User: The target is a bacterial helix-turn-helix transcriptional regulator: MAAPDPRSFLPLKPVDLEMLLALAEQDLHGYGLVQAISEHTDGLLVLDPGNLYRVVKRLLAEALIAEADRETADAAERRKYYRITPLGGRVLAKELDRLRLLVNATSTRQTIKRWTS

The starting nanobody, numbered sequentially, is: EVQLVESGGGLVRAGGSLRLSCAASLRTESVFIKAMGWFRQDPGKEREFVAAIRMFSGRTSYPDSVKGRFTISKDNARNAVYLQMNNLKPEDTAVYYCAVDTGGGFELSSVDYWGQGTQVTVSS

This is the structural model for those sequences.
Amino acid sequence: MAAPDPRSFLPLKPVDLEMLLALAEQDLHGYGLVQAISEHTDGLLVLDPGNLYRVVKRLLAEALIAEADRETADAAERRKYYRITPLGGRVLAKELDRLRLLVNATSTRQTIKRWTS
Amino acid sequence: EVQLVESGGGLVRAGGSLRLSCAASLRTESVFIKAMGWFRQDPGKEREFVAAIRMFSGRTSYPDSVKGRFTISKDNARNAVYLQMNNLKPEDTAVYYCAVDTGGGFELSSVDYWGQGTQVTVSS
């Protein structure tokens, strides 16, 4: 049984990229995900509960994330935490490399210079 | 399951330096180390946070008691972290425990794996 090729998931949707970035840093529950993504994107991407649910469900089905087994604070919270899987980590790494190559290309740099001054 | 190999403790005079090392070995890919660092403990007291580093971002954190004197760094290829301890004071004397948090919260209650501890003794 062969593991899926990480490249078959690329390119990622922007929201899927942000979800994987947030979960590579820390296991998070739904509120934590919305906050982390909003902060990382400077407010450009703020997920409402319905959109969050659909993204989480898709990423779970693709096995890029999983529910985390958290024995958290007794009085605090009974929330589902999510974590990035090894496959999710490999997919994230491949997408970041793709984007690194894109932004470092000579034509990209010249395009930026042309329209940002 | 994560196995931790610690090194670098010892006896040093006040004002001196030591460098601690901790390497984590993974048995399976199902474990994803998100934070590593150290706590320290005096006999009869709770373990006290000393330093942490986020293995993805490289962000570090320290309590005020060690800021400016201690520096944590990482080597992701080895799943290893290093603690450079400079300008050591007698109150830094403790057993230092490497810690791994697979969820990344890095609080005393959330640490998943602990090292066996290494003694650091700072003489006046």

Model: All structures and effects on binding described here come from a prediction model, not from laboratory measurement.

User: What happens with tyrosine in place of the binder's Gly105, a CDR3 residue that only grazes the target's Gln26?

Model: Predicted binding is stronger, and this variant becomes the template. Tyr105 packs against the target's Gln26, Asp27 and Arg70 and hydrogen-bonds to the Asp27 backbone. Its ring probably covers loop surface that glycine leaves bare.

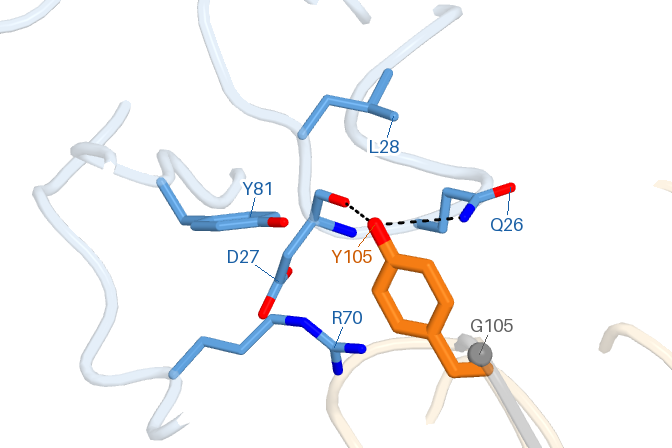
Tyrosine in place of Gly105 near the target's Gln26, Asp27 and Arg70, with the old side chain gray, the new orange and target residues blue. Here and below, any dashes link polar atoms that lie close in one sampled model; the text follows the consensus of the predictions, so the two can differ.

User: Next comes asparagine in place of Ser30, leucine in place of Phe56, glutamate in place of Gly103 and isoleucine in place of Tyr105. On the target, Ser30 skims Pro86, Phe56 rests on Leu21, Ala24 and Leu92, and Gly103 bonds backbone to backbone with Asp27.

Model: Predicted affinity decreases sharply. Positions 30 and 103 keep their contacts, but Leu56 trades the target's Ala24 and Leu92 for Glu25, and Ile105 merely brushes Arg70. Losing both aromatic rings is a plausible cause, though neither is isolated here.

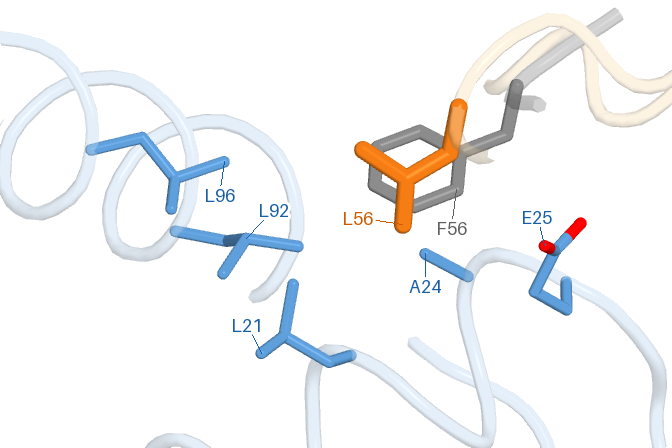
Leucine in place of Phe56, with the target's Leu21, Ala24, Glu25 and Leu92.

User: And glycine in place of Phe56 alone, on that same patch?

Model: The model predicts weaker binding. Gly56 just reaches the target's Glu25, and new polar contacts from CDR3 do not compensate. The ring likely contributes by burying nonpolar helix surface.

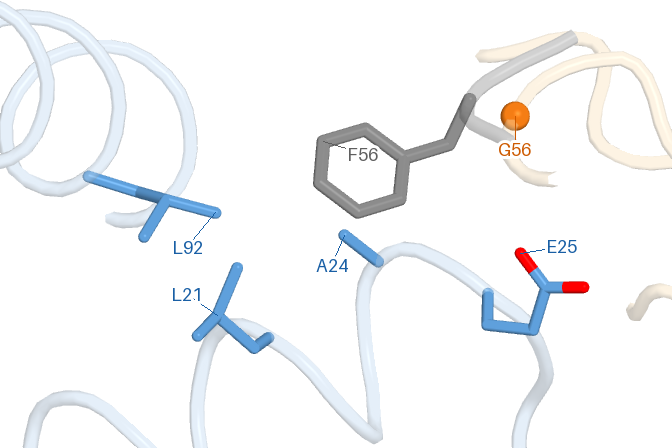
Glycine in place of Phe56, with the target's Leu21, Ala24, Glu25 and Leu92.

User: Consider arginine in place of Lys34, leucine in place of Phe56, alanine in place of Thr102 and histidine in place of Gly104. Lys34, in CDR1, forms a salt bridge with the target's Asp27, bonds to its Leu23 backbone and packs on Ala24 and Gln26. Thr102 hydrogen-bonds to the target's Arg83, while Gly104 lightly touches Glu25 and Gln26.

Model: Predicted binding is much weaker, and the model finds no reliable placement for the nanobody. There are thus no new contacts to interpret, and no single mutation can be blamed.

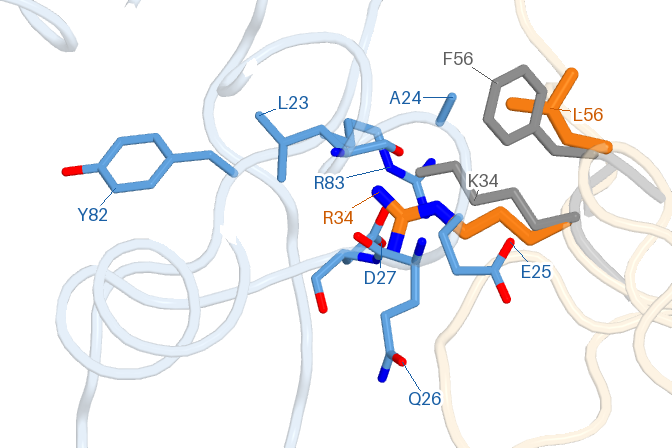
Arginine in place of Lys34 and leucine in place of Phe56, overlaid on the template's pose near the target's Leu23 through Asp27.

User: What about lysine in place of Arg54 and serine in place of Gly103? Arg54, in CDR2, packs and pairs with the target's Glu25, and Gly103 has its backbone bond to Asp27.

Model: Predicted affinity increases, so both mutations enter the template. Lys54 keeps the salt bridge and hydrogen-bonds to the target's Gln26, while Ser103 preserves the backbone bond. The binder's Glu107 also pairs with the target's Arg70. Lysine may fit this polar site better, but the credit cannot be divided.

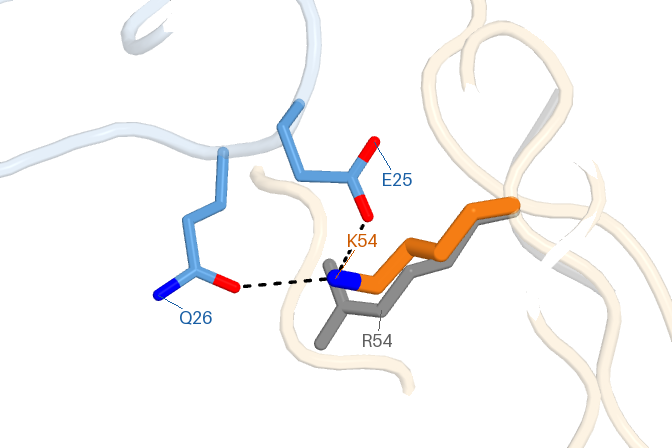
Lysine in place of Arg54, beside the target's Glu25 and Gln26.

User: Now take isoleucine in place of Lys34, glycine in place of Lys54, glycine in place of Ser103 and serine in place of Tyr105. Together, the old residues grip the target's Leu23 through Asp27.

Model: Binding is predicted to be far weaker, with no dependable pose. Removing the lysines' charges and the tyrosine ring together probably leaves too little to hold that stretch.

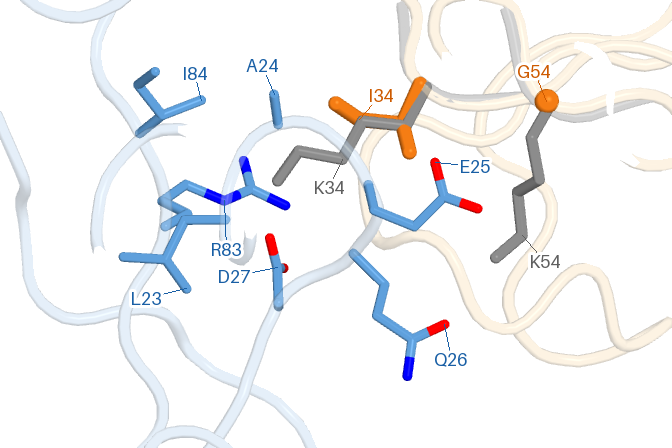
Isoleucine in place of Lys34 and glycine in place of Lys54, overlaid on the template's pose near the target's Leu23 through Asp27.

User: How does glutamate in place of Phe32 fare, with alanine in place of Ser57? Phe32 lies against the target's Ala24, Ile84 and Gly89, and Ser57 hydrogen-bonds to its Glu25.

Model: There is a large decrease in predicted affinity. Glu32 makes no lasting contact, and Ala57 bonds to the target's Glu25 only through backbone. A charge probably suits the nonpolar patch poorly, though the lost serine hydroxyl may matter too.

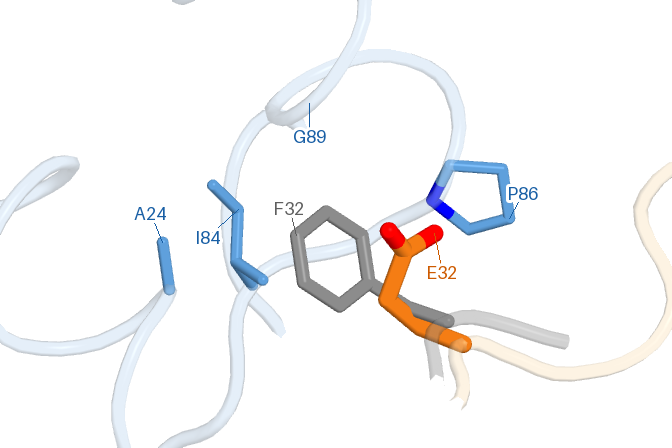
Glutamate in place of Phe32, with the target's Ala24, Ile84, Pro86 and Gly89.

User: What of aspartate in place of Ser110, a CDR3 residue with no stable target contact?

Model: Predicted binding is weaker. Asp110 gains a salt bridge to the target's Arg70, while the binder's Thr102 loses a backbone hydrogen bond to the target's Arg83. The new charge pair may be too exposed to offer much.

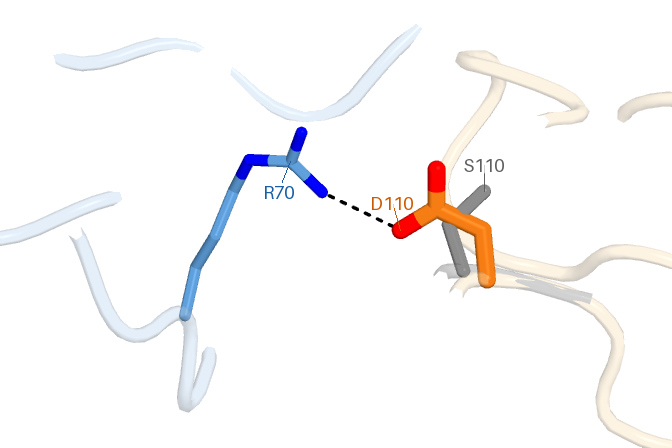
Aspartate in place of Ser110, near the target's Arg70.

User: This variant has aspartate in place of Glu29, aspartate in place of Ser30, isoleucine in place of Phe32 and serine in place of Asp101. On the target, Glu29 pairs with Arg90, Ser30 skims Pro86 and Phe32 covers the Ile84 patch. Asp101 has no steady partner.

Model: Stronger binding is predicted, and the template takes all four mutations. Ile32 packs on the target's Ile84 and Pro86, and Ser103 now packs against its Asp27. The new aspartates make only glancing contact, Ser101 makes none that lasts, and the bonds to the target's Arg90 and Arg83 disappear. Better nonpolar fit might contribute, but the contacts do not clearly explain the gain.

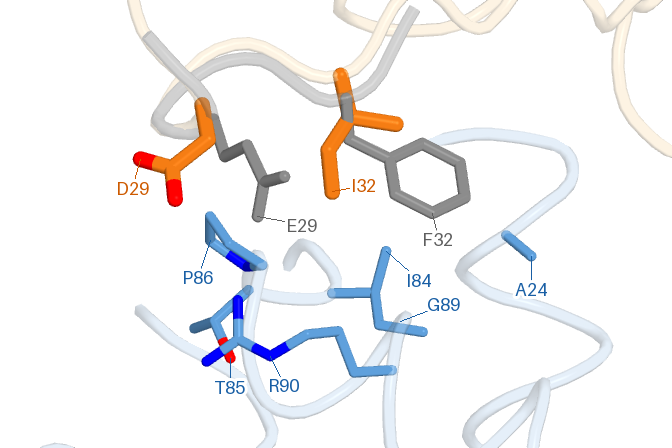
Isoleucine in place of Phe32 and aspartate in place of Glu29, with the target's Ile84, Pro86 and Arg90.

User: Suppose we have aspartate in place of Ser57 and asparagine in place of Thr102. Ser57 bonds to the target's Glu25, and Thr102 now only grazes its Asp27.

Model: Predicted affinity decreases steeply. Asn102 stays peripheral, but Asp57 puts a negative charge beside the target's Glu25, and the binder's Lys54, Phe56 and Tyr105 each lose some packing. Repulsion is the likeliest explanation, although the mutations come as a pair.

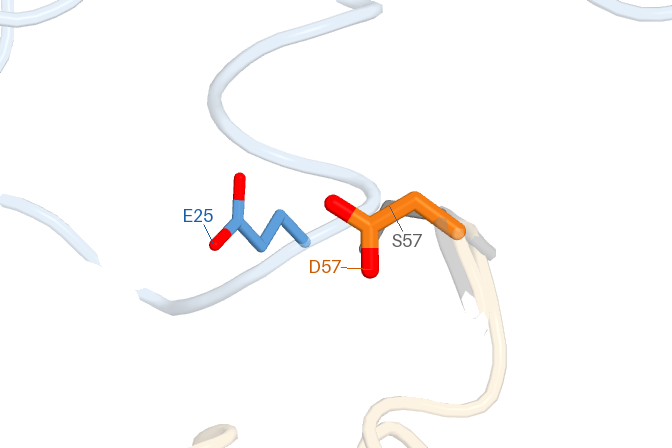
Aspartate in place of Ser57, next to the target's Glu25.

User: And glycine in place of Ser109, which has no persistent contact with the target?

Model: Predicted binding is essentially unchanged, and the template stays. Gly109 also lacks a partner, so this position probably contributes little.

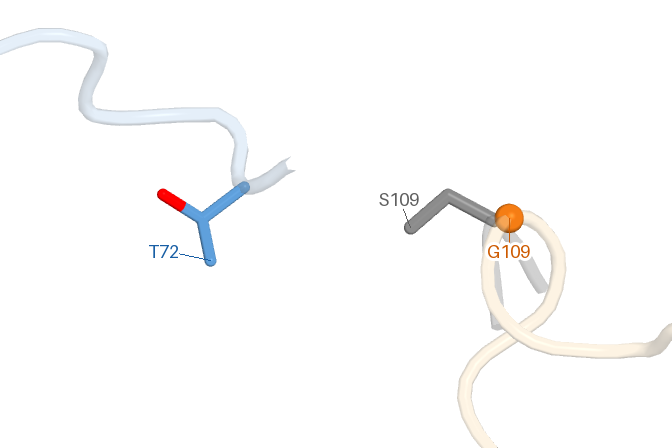
Glycine in place of Ser109, with the target's Thr72.

User: Next is tyrosine in place of Asp30, leucine in place of Ile32, tyrosine in place of Ser57 and tyrosine in place of Ser103. The old residues meet the target at Pro86, Ile84, Glu25 and Asp27.

Model: The prediction is much weaker binding. The tyrosines do add target contacts: Tyr30 packs on Pro86, Tyr57 bonds to His40, and Tyr103 reaches Arg70 and Glu71. However, Leu32 scarcely touches the target's Ile84, and Phe56 loses contact with its Leu96. The added bulk may unsettle the nonpolar packing.

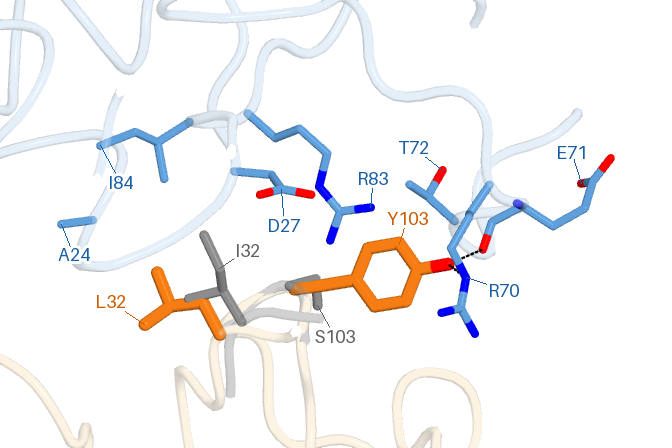
Tyrosine in place of Ser103 and leucine in place of Ile32, with the target's Asp27, Arg70, Glu71 and Ile84.

User: What does asparagine in place of Ser57 do alone, at the hydrogen bond to the target's Glu25?

Model: Affinity decreases in the prediction. Asn57 keeps that bond, but the binder's Ser103 stops packing on the target's Asp27. The contacts give no firm reason, though serine's small hydroxyl side chain may simply fit better.

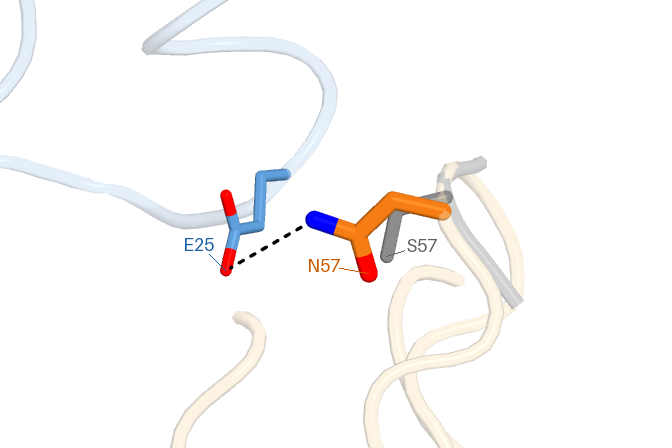
Asparagine in place of Ser57, beside the target's Glu25.

User: In the current template, Ser110 brushes the target's Arg70. How does aspartate in place of Ser110 behave here?

Model: Predicted affinity holds about level, and the mutation is not adopted. The salt bridge to the target's Arg70 forms again, while Ser103 loses its packing on the target's Asp27. In both templates, the bridge coincides with a loss elsewhere and brings no net gain.

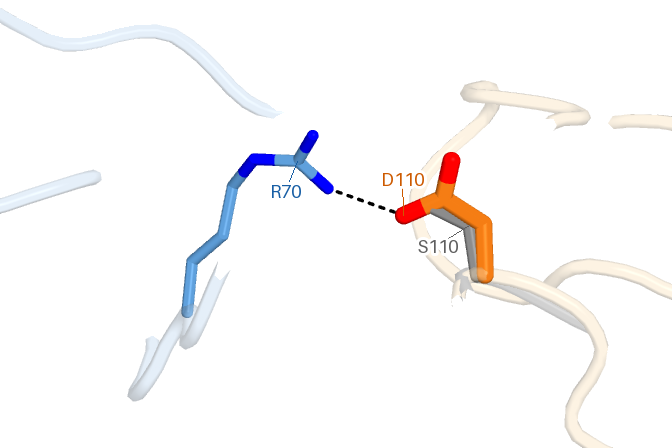
Aspartate in place of Ser110, with the target's Arg70.

User: What about lysine in place of Arg59, a CDR2 residue that forms a salt bridge with the target's Glu25?

Model: Predicted binding barely changes, so the template keeps arginine. Lys59 only grazes the target's Glu25. The bridge may be dispensable because the binder's Lys54 and Ser57 already engage that residue.

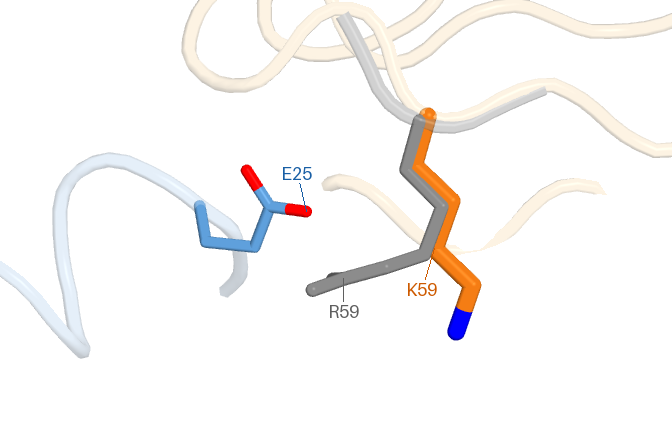
Lysine in place of Arg59, near the target's Glu25.

User: Which design comes out best, and what does this target want?

Model: The best carries Asp29, Asp30, Ile32, Lys54, Ser101, Ser103 and Tyr105. Its predicted binding is far stronger than the starting nanobody's, with a confidently modelled interface: EVQLVESGGGLVRAGGSLRLSCAASLRTDDVIIKAMGWFRQDPGKEREFVAAIKMFSGRTSYPDSVKGRFTISKDNARNAVYLQMNNLKPEDTAVYYCAVSTSGYFELSSVDYWGQGTQVTVSS

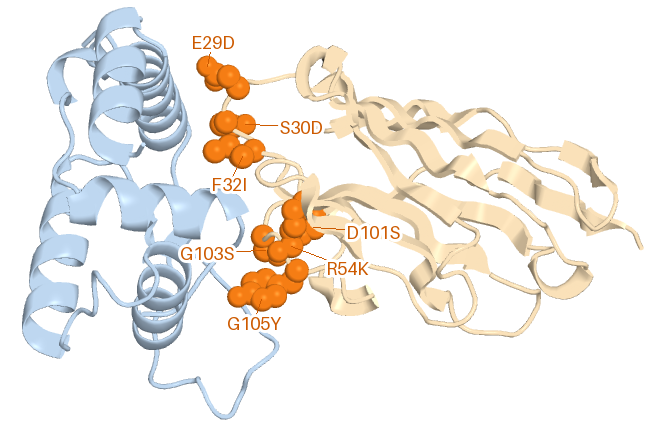
The final complex, with the target pale blue, the binder pale orange and side chains that differ from the start as orange spheres.

The predictions favor a polar grip on the target's Glu25, Gln26 and Asp27, flanked by nonpolar packing. The binder's Lys34 and Lys54 supply positive charges for the acidic residues, Ser57 offers a small hydrogen-bond donor, and position 103 bonds through its backbone. Aromatic rings suit position 56, against the target's Leu21, Ala24, Leu92 and Leu96, and position 105, against its Gln26, Asp27 and Arg70. Position 32 appears to need a nonpolar side chain, such as isoleucine, on the target's Ile84 and Pro86. The evidence is most direct for positions 56, 57 and 105, each of which is varied alone.

The predictions argue against removing those rings, putting acids at binder positions 32 or 57, or adding several bulky residues at once. Peripheral salt bridges, such as those from positions 59 and 110, offer little predicted benefit.